Designing a nanobody against a Crassostrea cystatin

The nanobody covers a patch of a Crassostrea cystatin domain-containing protein where a helix lies beside a strand. The helix offers charged and polar side chains, while the strand offers backbone groups for hydrogen bonding. Every structure and outcome here is computed, and none comes from an experiment.

Target sequence: MFRQQEQKPQEPIRCGGLSDAKKADCETQAVIEEVRGDVENKLEKKLDSYDAVSYKTQIVAGTNYFVKVNAGDEYIHLRIFAPLPCSGNPKELAALQRGKAAEDEITYFE

Starting nanobody: QVQLQESGGGLVQPGGSLRLSCAASGSTSGISSMGWYRQDPGKGRELVALIFSSGRIRYAGSVKGRFTISRDNAKNTVYLEMSSLKPEDTAVYYCNAGTDDSGGNYKRFWGQGTQVTVSS

Computed backbone of the complex, before any changes:
């Protein structure tokens, strides 16, 4: 008889240390809302459309979120660093790629 | 890589003034913006002031008219002149730089922070 083990697996890292892509949900939207001001400052405009579409994660000393965002006129990819909760530090916009299309795959970027 | 070194923080009385400095070093040619954010204990970071390579400047509403950001291009250094300081300006102030490359890639860099305390 086969016995089931109850070990919690480590989150896998693939393709430059990224997870598989996942569809965005309300939690993903909350993450990008924390950095909306910084995104709008970088783009030098207020965004009427700012909708998370999909994301990948990378485990570091915290978590990097790589999020595909529909910004209306263009798609952008965001790298958002979420520090470990115990640090007390906020999430931060670390990097952004402009000029993306809806079909562009999220890839690792520094 | 961009490294940012802040200085000028400290303790000051309400109504007083301070000048913060932030020097950028390393790969500075791609810097498209520099500025300051601050963080109150238990809160997120908020924008204070940004100066863009175009010369455009942005201020948070709470500091407009009291704080002035400026940049010395020759030294890759940004300054924040803070006047009419209030207790609610107490925070850790972080220097920030943004870089752009020709491929549409934007990255942000942070300093270690400098404490500003406004108290009698």
């Amino acid at each position: 008889m086969f016995r089931q083990q109850e070990q919690k697996p480590q989150e896998p890292i693939r393709c430059g240390g990224l997870s598989d892509a996942k569809k965005a949900d309300c939690e993903t939207q909350a993450v990008i809302e924390e950095v909306r001001g910084d995104v709008e400052n970088k783009l030098e405009k207020k965004l009427d459309s700012y909708d998370a579409v999909s994301y990948k994660t990378q485990i570091v000393a915290g978590t990097n979120y790589f999020v595909k965002v529909n910004a209306g006129d263009e798609y952008i990819h965001l790298r958002i660093f979420a520090p470990l909760p115990c640090s007390g530090n906020p999430k931060e916009l670390a990097a952004l790629q402009r000029g993306k299309a809806a079909e562009d795959e999220i890839t690792y970027f520094e | 890589q961009v490294q940012l070194q802040e200085s000028g923080g400290g303790l000051v009385q309400p109504g007083g003034s301070l000048r913060l400095s932030c020097a950028a070093s390393g790969s500075t040619s791609g810097i498209s913006s520099m500025g300051w954010y601050r963080q109150d204990p238990g809160k997120g970071r908020e924008l204070v002031a940004l100066i863009f390579s175009s010369g455009r400047i942005r201020y948070a509403g709470s500091v407009k008219g009291r704080f002035t950001i400026s940049r010395d291009n020759a030294k890759n250094t940004v300054y924040l002149e803070m006047s009419s300081l209030k207790p609610e300006d107490t925070a850790v102030y972080y220097c920030n730089a943004g870089t752009d490359d020709s491929g549409g890639n934007y990255k942000r860099f942070w300093g270690q922070g400098t404490q500003v305390t406004v108290s009698s």

Residues are numbered sequentially along each chain, without an antibody scheme. At the start, the binder's CDR3 runs along the target strand, hydrogen bonding to the backbone of A94, L96 and, just beyond, R98. CDR2 reaches target N41 and E44, and the framework meets target D38 and E92. Each step changes the binder and is judged against the reference, the best design so far.

What does F52R do in CDR2? It is predicted to impair binding greatly. The phenylalanine only grazes target N41 and E44, and the arginine variant cannot be placed reliably on the target, so the contacts do not explain the loss. The starting design remains the reference.

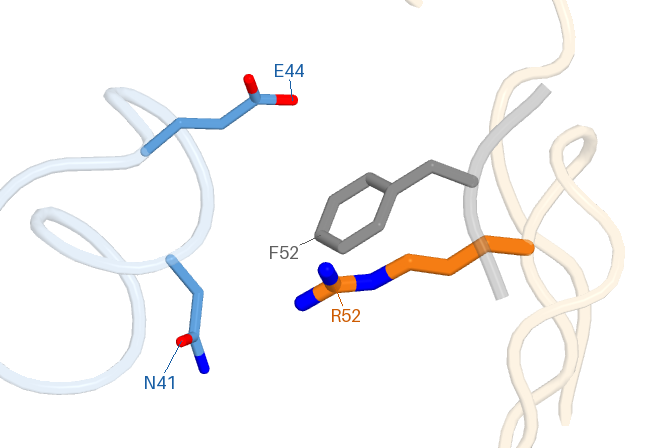
F52R near target N41 and E44, with the old side chain gray, the new one orange and target residues blue. Only one of the repeated predictions is pictured each time, with dashes for its possible hydrogen bonds; some don't hold up in repeat predictions, and the text doesn't count them.

How does R108V fare in CDR3? It is expected to hurt badly. The arginine forms a salt bridge with target D38, rests against D38 and L93, and hydrogen bonds to the backbone of L93 and A94. The variant has no dependable pose, plausibly because valine lacks the reach and charge to link helix and strand.

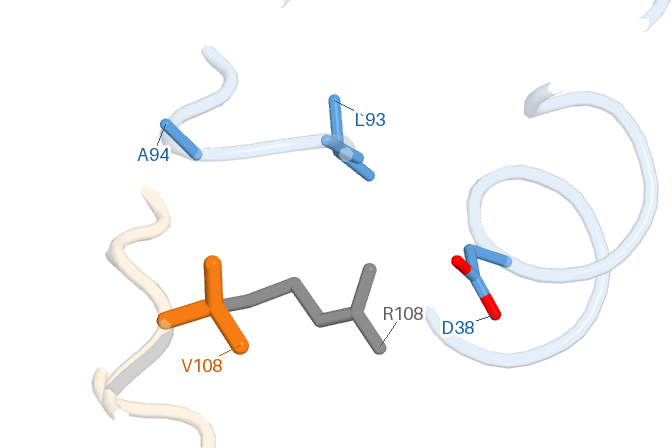
R108V laid onto the earlier pose, with target D38, L93 and A94.

What follows from D100E, also in CDR3? The change is predicted to impair binding severely. The aspartate makes a salt bridge with target K42. Glutamate keeps the charge but adds a methylene group, and the complex becomes uncertain, which suggests that length matters here.

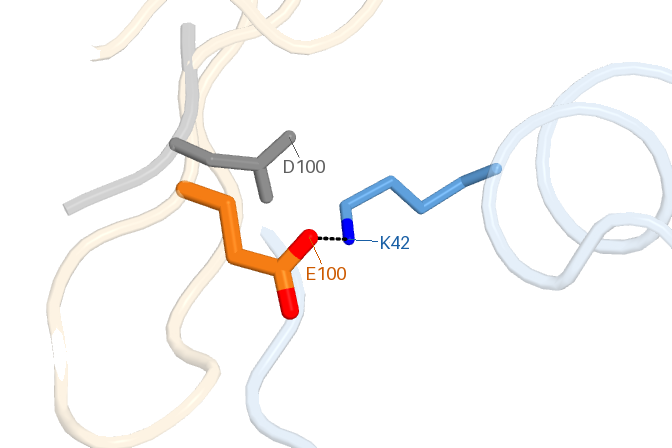
D100E beside target K42.

What happens with G104Y in the same loop? It is expected to hurt a great deal. The glycine backbone hydrogen bonds to that of target R98, whereas the tyrosine variant finds no convincing placement. The loop may need glycine's small size or its unusual backbone freedom.

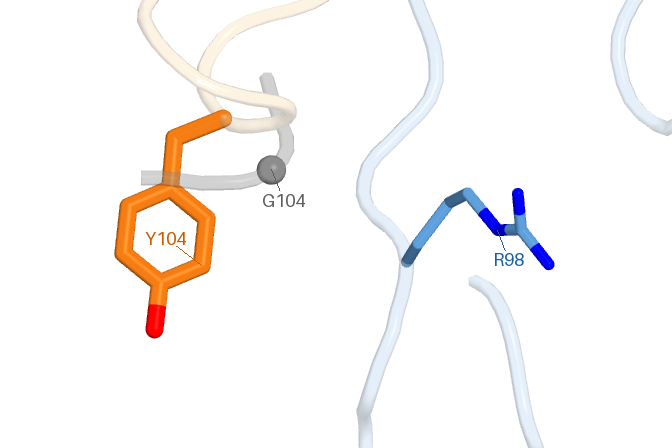
G104Y laid onto the earlier pose, with target R98.

What about N105T, one position along? It is predicted to improve binding greatly. The asparagine hydrogen bonds to target Q97, and threonine keeps that bond while also packing against Q97. Its branched side chain favors extended backbones, which may suit a segment paired with a strand. Binder R45 loses its salt bridge to target E92, yet this variant becomes the reference, and T105 is carried forward.

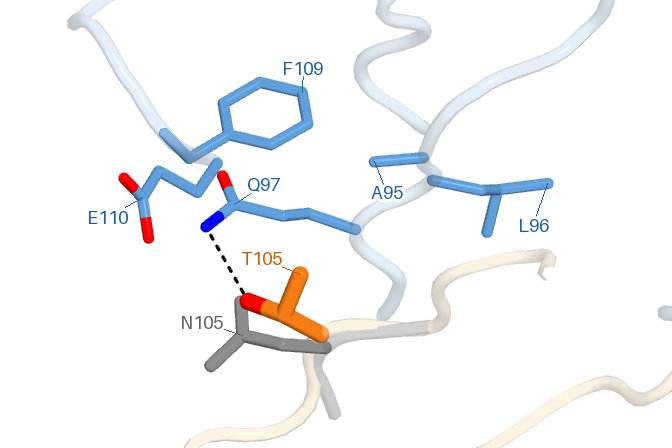
N105T with target A95, L96, Q97, F109 and E110.

How does R108V behave with T105 in place? It is expected to hurt, though this time there is a pose to inspect. Valine sits against target L93 and A94 and keeps the backbone bond to A94. It gives up the salt bridge to target D38 and the hydrogen bond to L93, and nonpolar contact apparently cannot replace them.

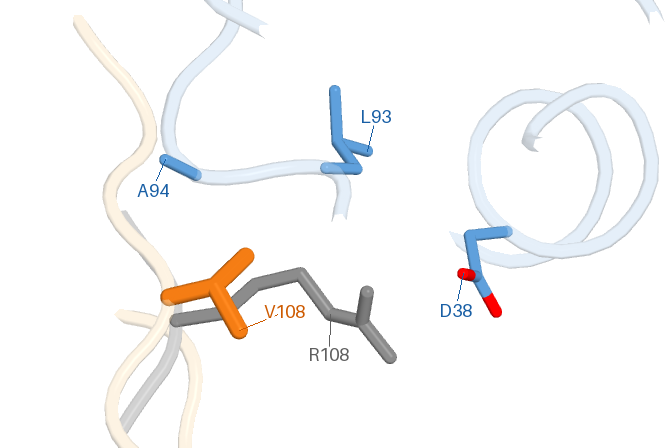
R108V with target D38, L93 and A94.

What does G104E bring to CDR3? It is predicted to impair binding sharply. In this reference the glycine only brushes target L96, Q97 and R98. An acid might seem a match for R98, but the variant has no trustworthy pose, so glycine's value may lie in shaping the loop.

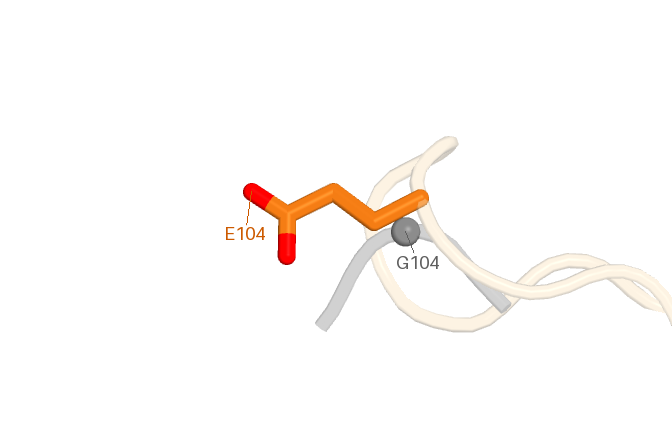
G104E, with no target residue close enough to be drawn.

And G104H at that position? This is also expected to hurt badly. Glycine's light contact with the target gives way to an uncertain complex. Histidine differs from glutamate in charge and shape, so the difficulty probably goes beyond negative charge.

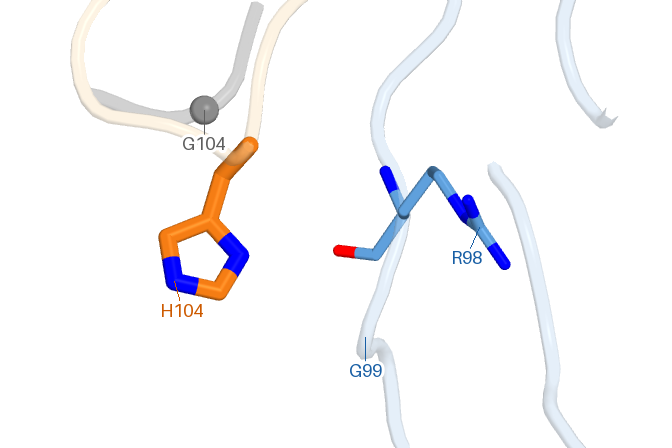
G104H with target R98 and G99.

How does CDR3 respond to D100Q? The step is predicted to impair binding greatly. Neutral glutamine cannot reproduce the aspartate's salt bridge to target K42, and no reliable pose emerges. It is longer too, so lost charge may be only part of the cause.

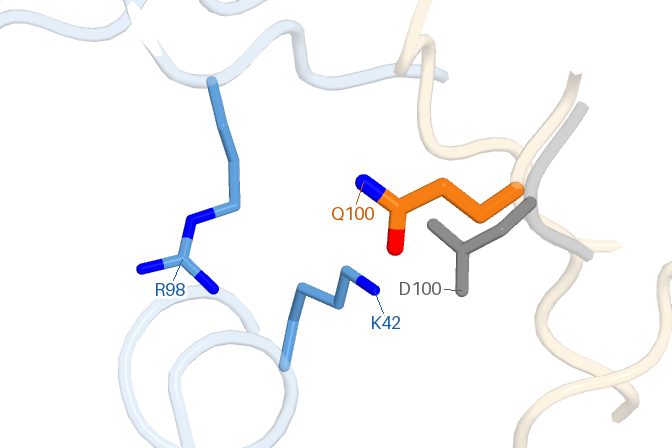
D100Q laid onto the earlier pose, with target K42 and R98.

What is the effect of Y106L in CDR3? It is expected to hurt severely. The tyrosine lies against target K42 and L96 while its backbone pairs with L96. With leucine the binder's position is unresolved, perhaps because a shorter, branched side chain cannot span helix and strand as a flat ring does.

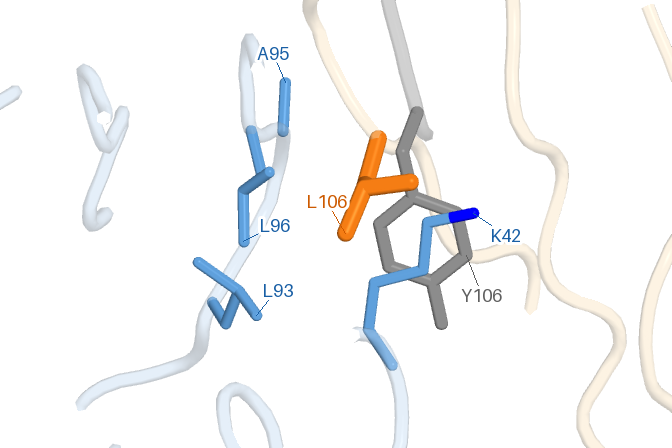
Y106L laid onto the earlier pose, with target K42, L93, A95 and L96.

What comes of S54D in CDR2? It is predicted to impair binding by a wide margin. Neither residue holds a lasting contact with the target, so contacts give no explanation. Repulsion from target E44 or a disturbed loop is possible, but both are conjecture.

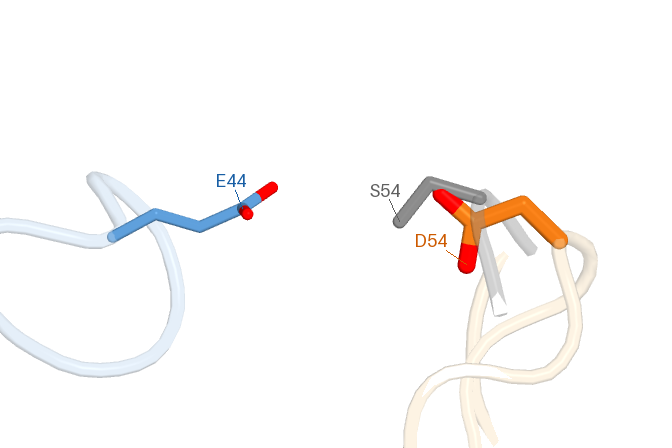
S54D with target E44.

How does Y106F compare with the reference? It is expected to hurt, though less than leucine. Phenylalanine keeps the packing against target K42 and L96 and the backbone bond, supporting the case for a ring. Elsewhere, binder Y37 stops packing against target D38, and binder K107 loses its salt bridge to target E110. Removing the hydroxyl may subtly shift how the binder sits.

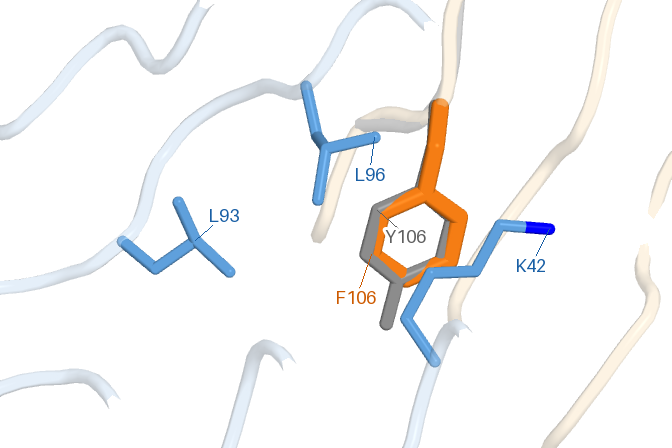
Y106F with target K42, L93 and L96.

What does G104L do to CDR3? It is predicted to impair binding heavily. Where glycine skims target L96, Q97 and R98, leucine leaves no credible pose. Aromatic, acidic, polar and aliphatic replacements all fare poorly, pointing to a need for glycine itself.

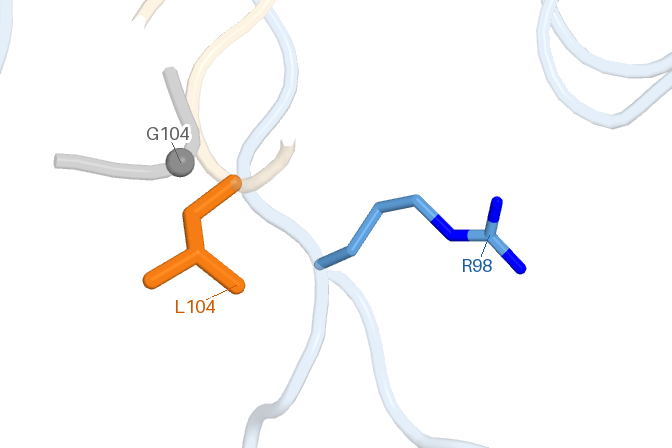
G104L beside target R98.

What happens when CDR2 takes R58G? The change is expected to hurt greatly. The arginine hydrogen bonds to N41 on the target helix, and glycine makes no persistent contact. The missing bond is a likely cause, and a floppier backbone may add to it.

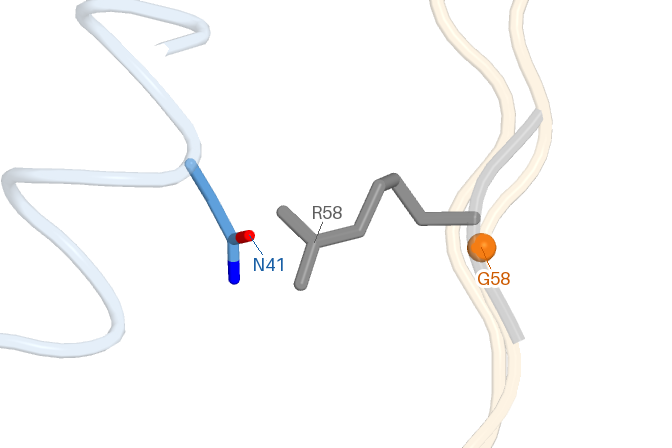
R58G beside target N41.

How does R108Y fare in CDR3? It is predicted to impair binding drastically. Tyrosine is large and can hydrogen bond, but it cannot make the arginine's salt bridge with target D38. The variant cannot be positioned with confidence, so bulk alone seems insufficient.

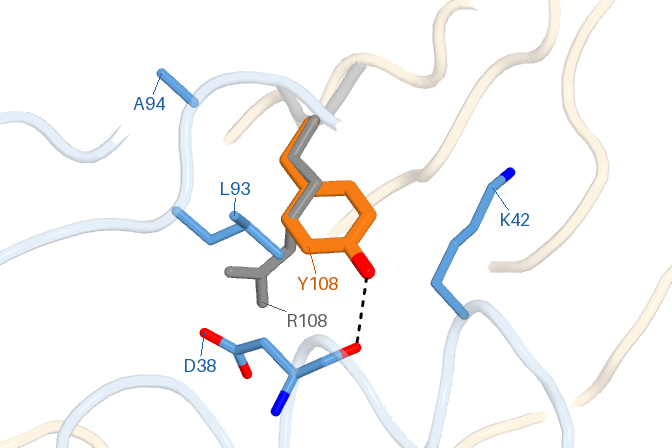
R108Y with target D38, K42, L93 and A94.

What does F52R do now that the reference carries T105? It is predicted to improve binding. Here the phenylalanine rests against target E44. Arginine preserves that packing and adds a salt bridge to E44 and a hydrogen bond to the backbone of target N41, a good match for this polar spot. The same change fares very poorly in the starting design, so T105 may steady the complex enough for these bonds to form. The reference now carries R52 and T105.

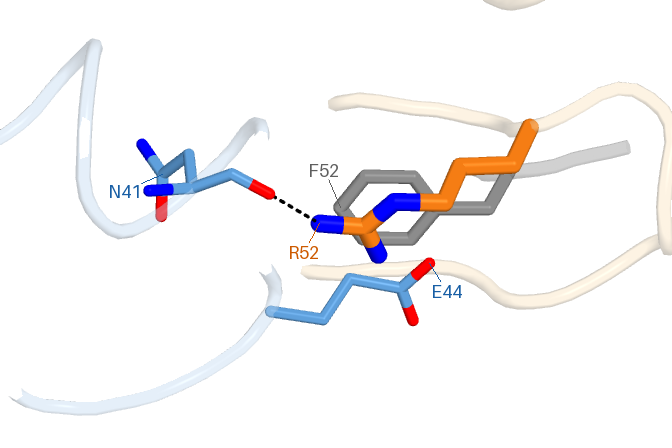
F52R with target N41 and E44.

What about R56K, nearby in CDR2? Predicted binding is essentially unchanged. Lysine keeps the arginine's salt bridge to target E44, suggesting that either positive side chain serves. Binder K107 loses its salt bridge to target E110 at no evident net cost. The reference keeps R56.

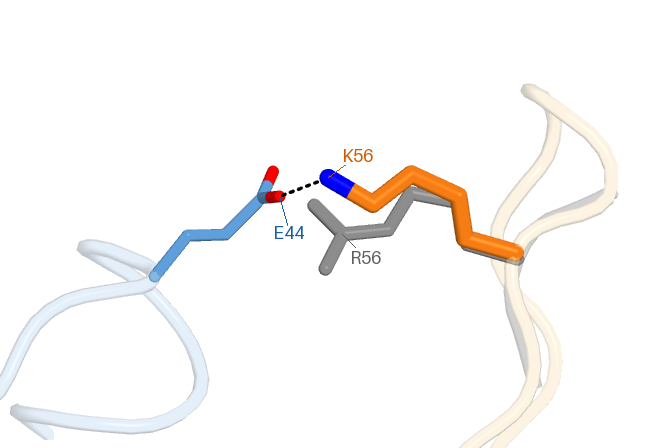
R56K beside target E44.

How does D100E fare alongside R52 and T105? It is again expected to hurt badly. This time glutamate forms the salt bridge to target K42 just as aspartate does, so that contact does not explain the drop. The longer side chain may cost more to hold in place, or may strain the loop.

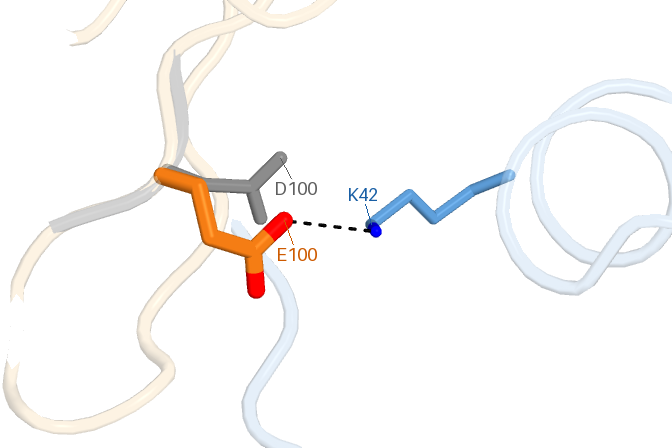
D100E beside target K42.

What results from R108N in CDR3? It is predicted to impair binding greatly. The binder adopts a different pose, with the asparagine hydrogen bonding to target Q29 and D51 and lying against Q29, in place of the arginine's contacts with D38, L93 and A94. These new contacts probably signal the loss of an anchor at the original site.

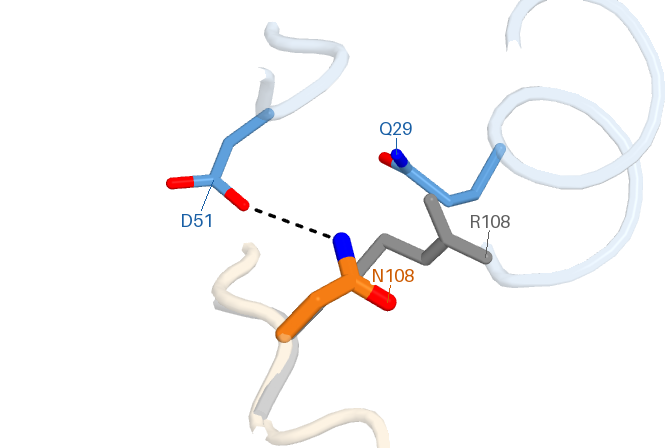
R108N with target Q29 and D51, the earlier binder overlaid on the variant's pose.

The best design overall carries F52R and N105T. Together they are predicted to improve binding greatly over the start, and the interface is modelled with confidence.

Final nanobody: QVQLQESGGGLVQPGGSLRLSCAASGSTSGISSMGWYRQDPGKGRELVALIRSSGRIRYAGSVKGRFTISRDNAKNTVYLEMSSLKPEDTAVYYCNAGTDDSGGTYKRFWGQGTQVTVSS

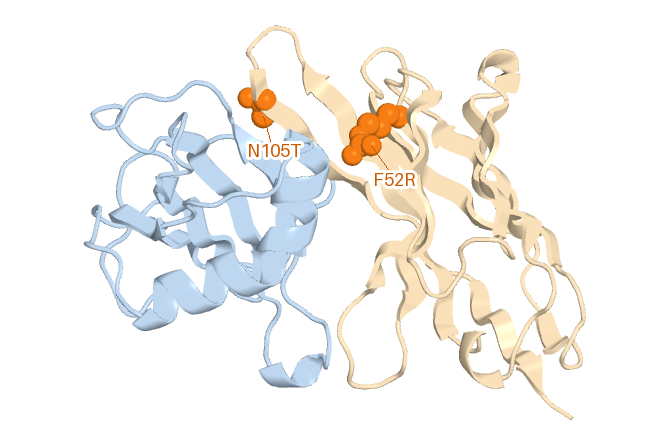
The whole final complex, with the target pale blue, the binder pale orange and side chains that differ from the start as orange spheres.

For this target, the predictions favor a CDR3 that pairs with the strand while reaching across to the helix. That means threonine at binder position 105 against target Q97, tyrosine at 106 over target K42 and L96, and arginine at 108 linking target D38 and L93. They also favor the short acid aspartate at 100, facing target K42, and glycine at 104.

In CDR2, they favor long, positive side chains: arginine at 52 toward target E44 once T105 is present, arginine or lysine at 56 toward the same residue, and arginine at 58 for target N41, despite the like charge of target K46 nearby. Binder Y37 meets target D38, Q39 meets target P90, R45 and W110 meet target E92, and K107 meets target E110, though no step tests those positions. The predictions argue against adding a side chain at binder position 104, lengthening 100, replacing Y106 or R108, stripping the side chain from 58, or placing aspartate at 54.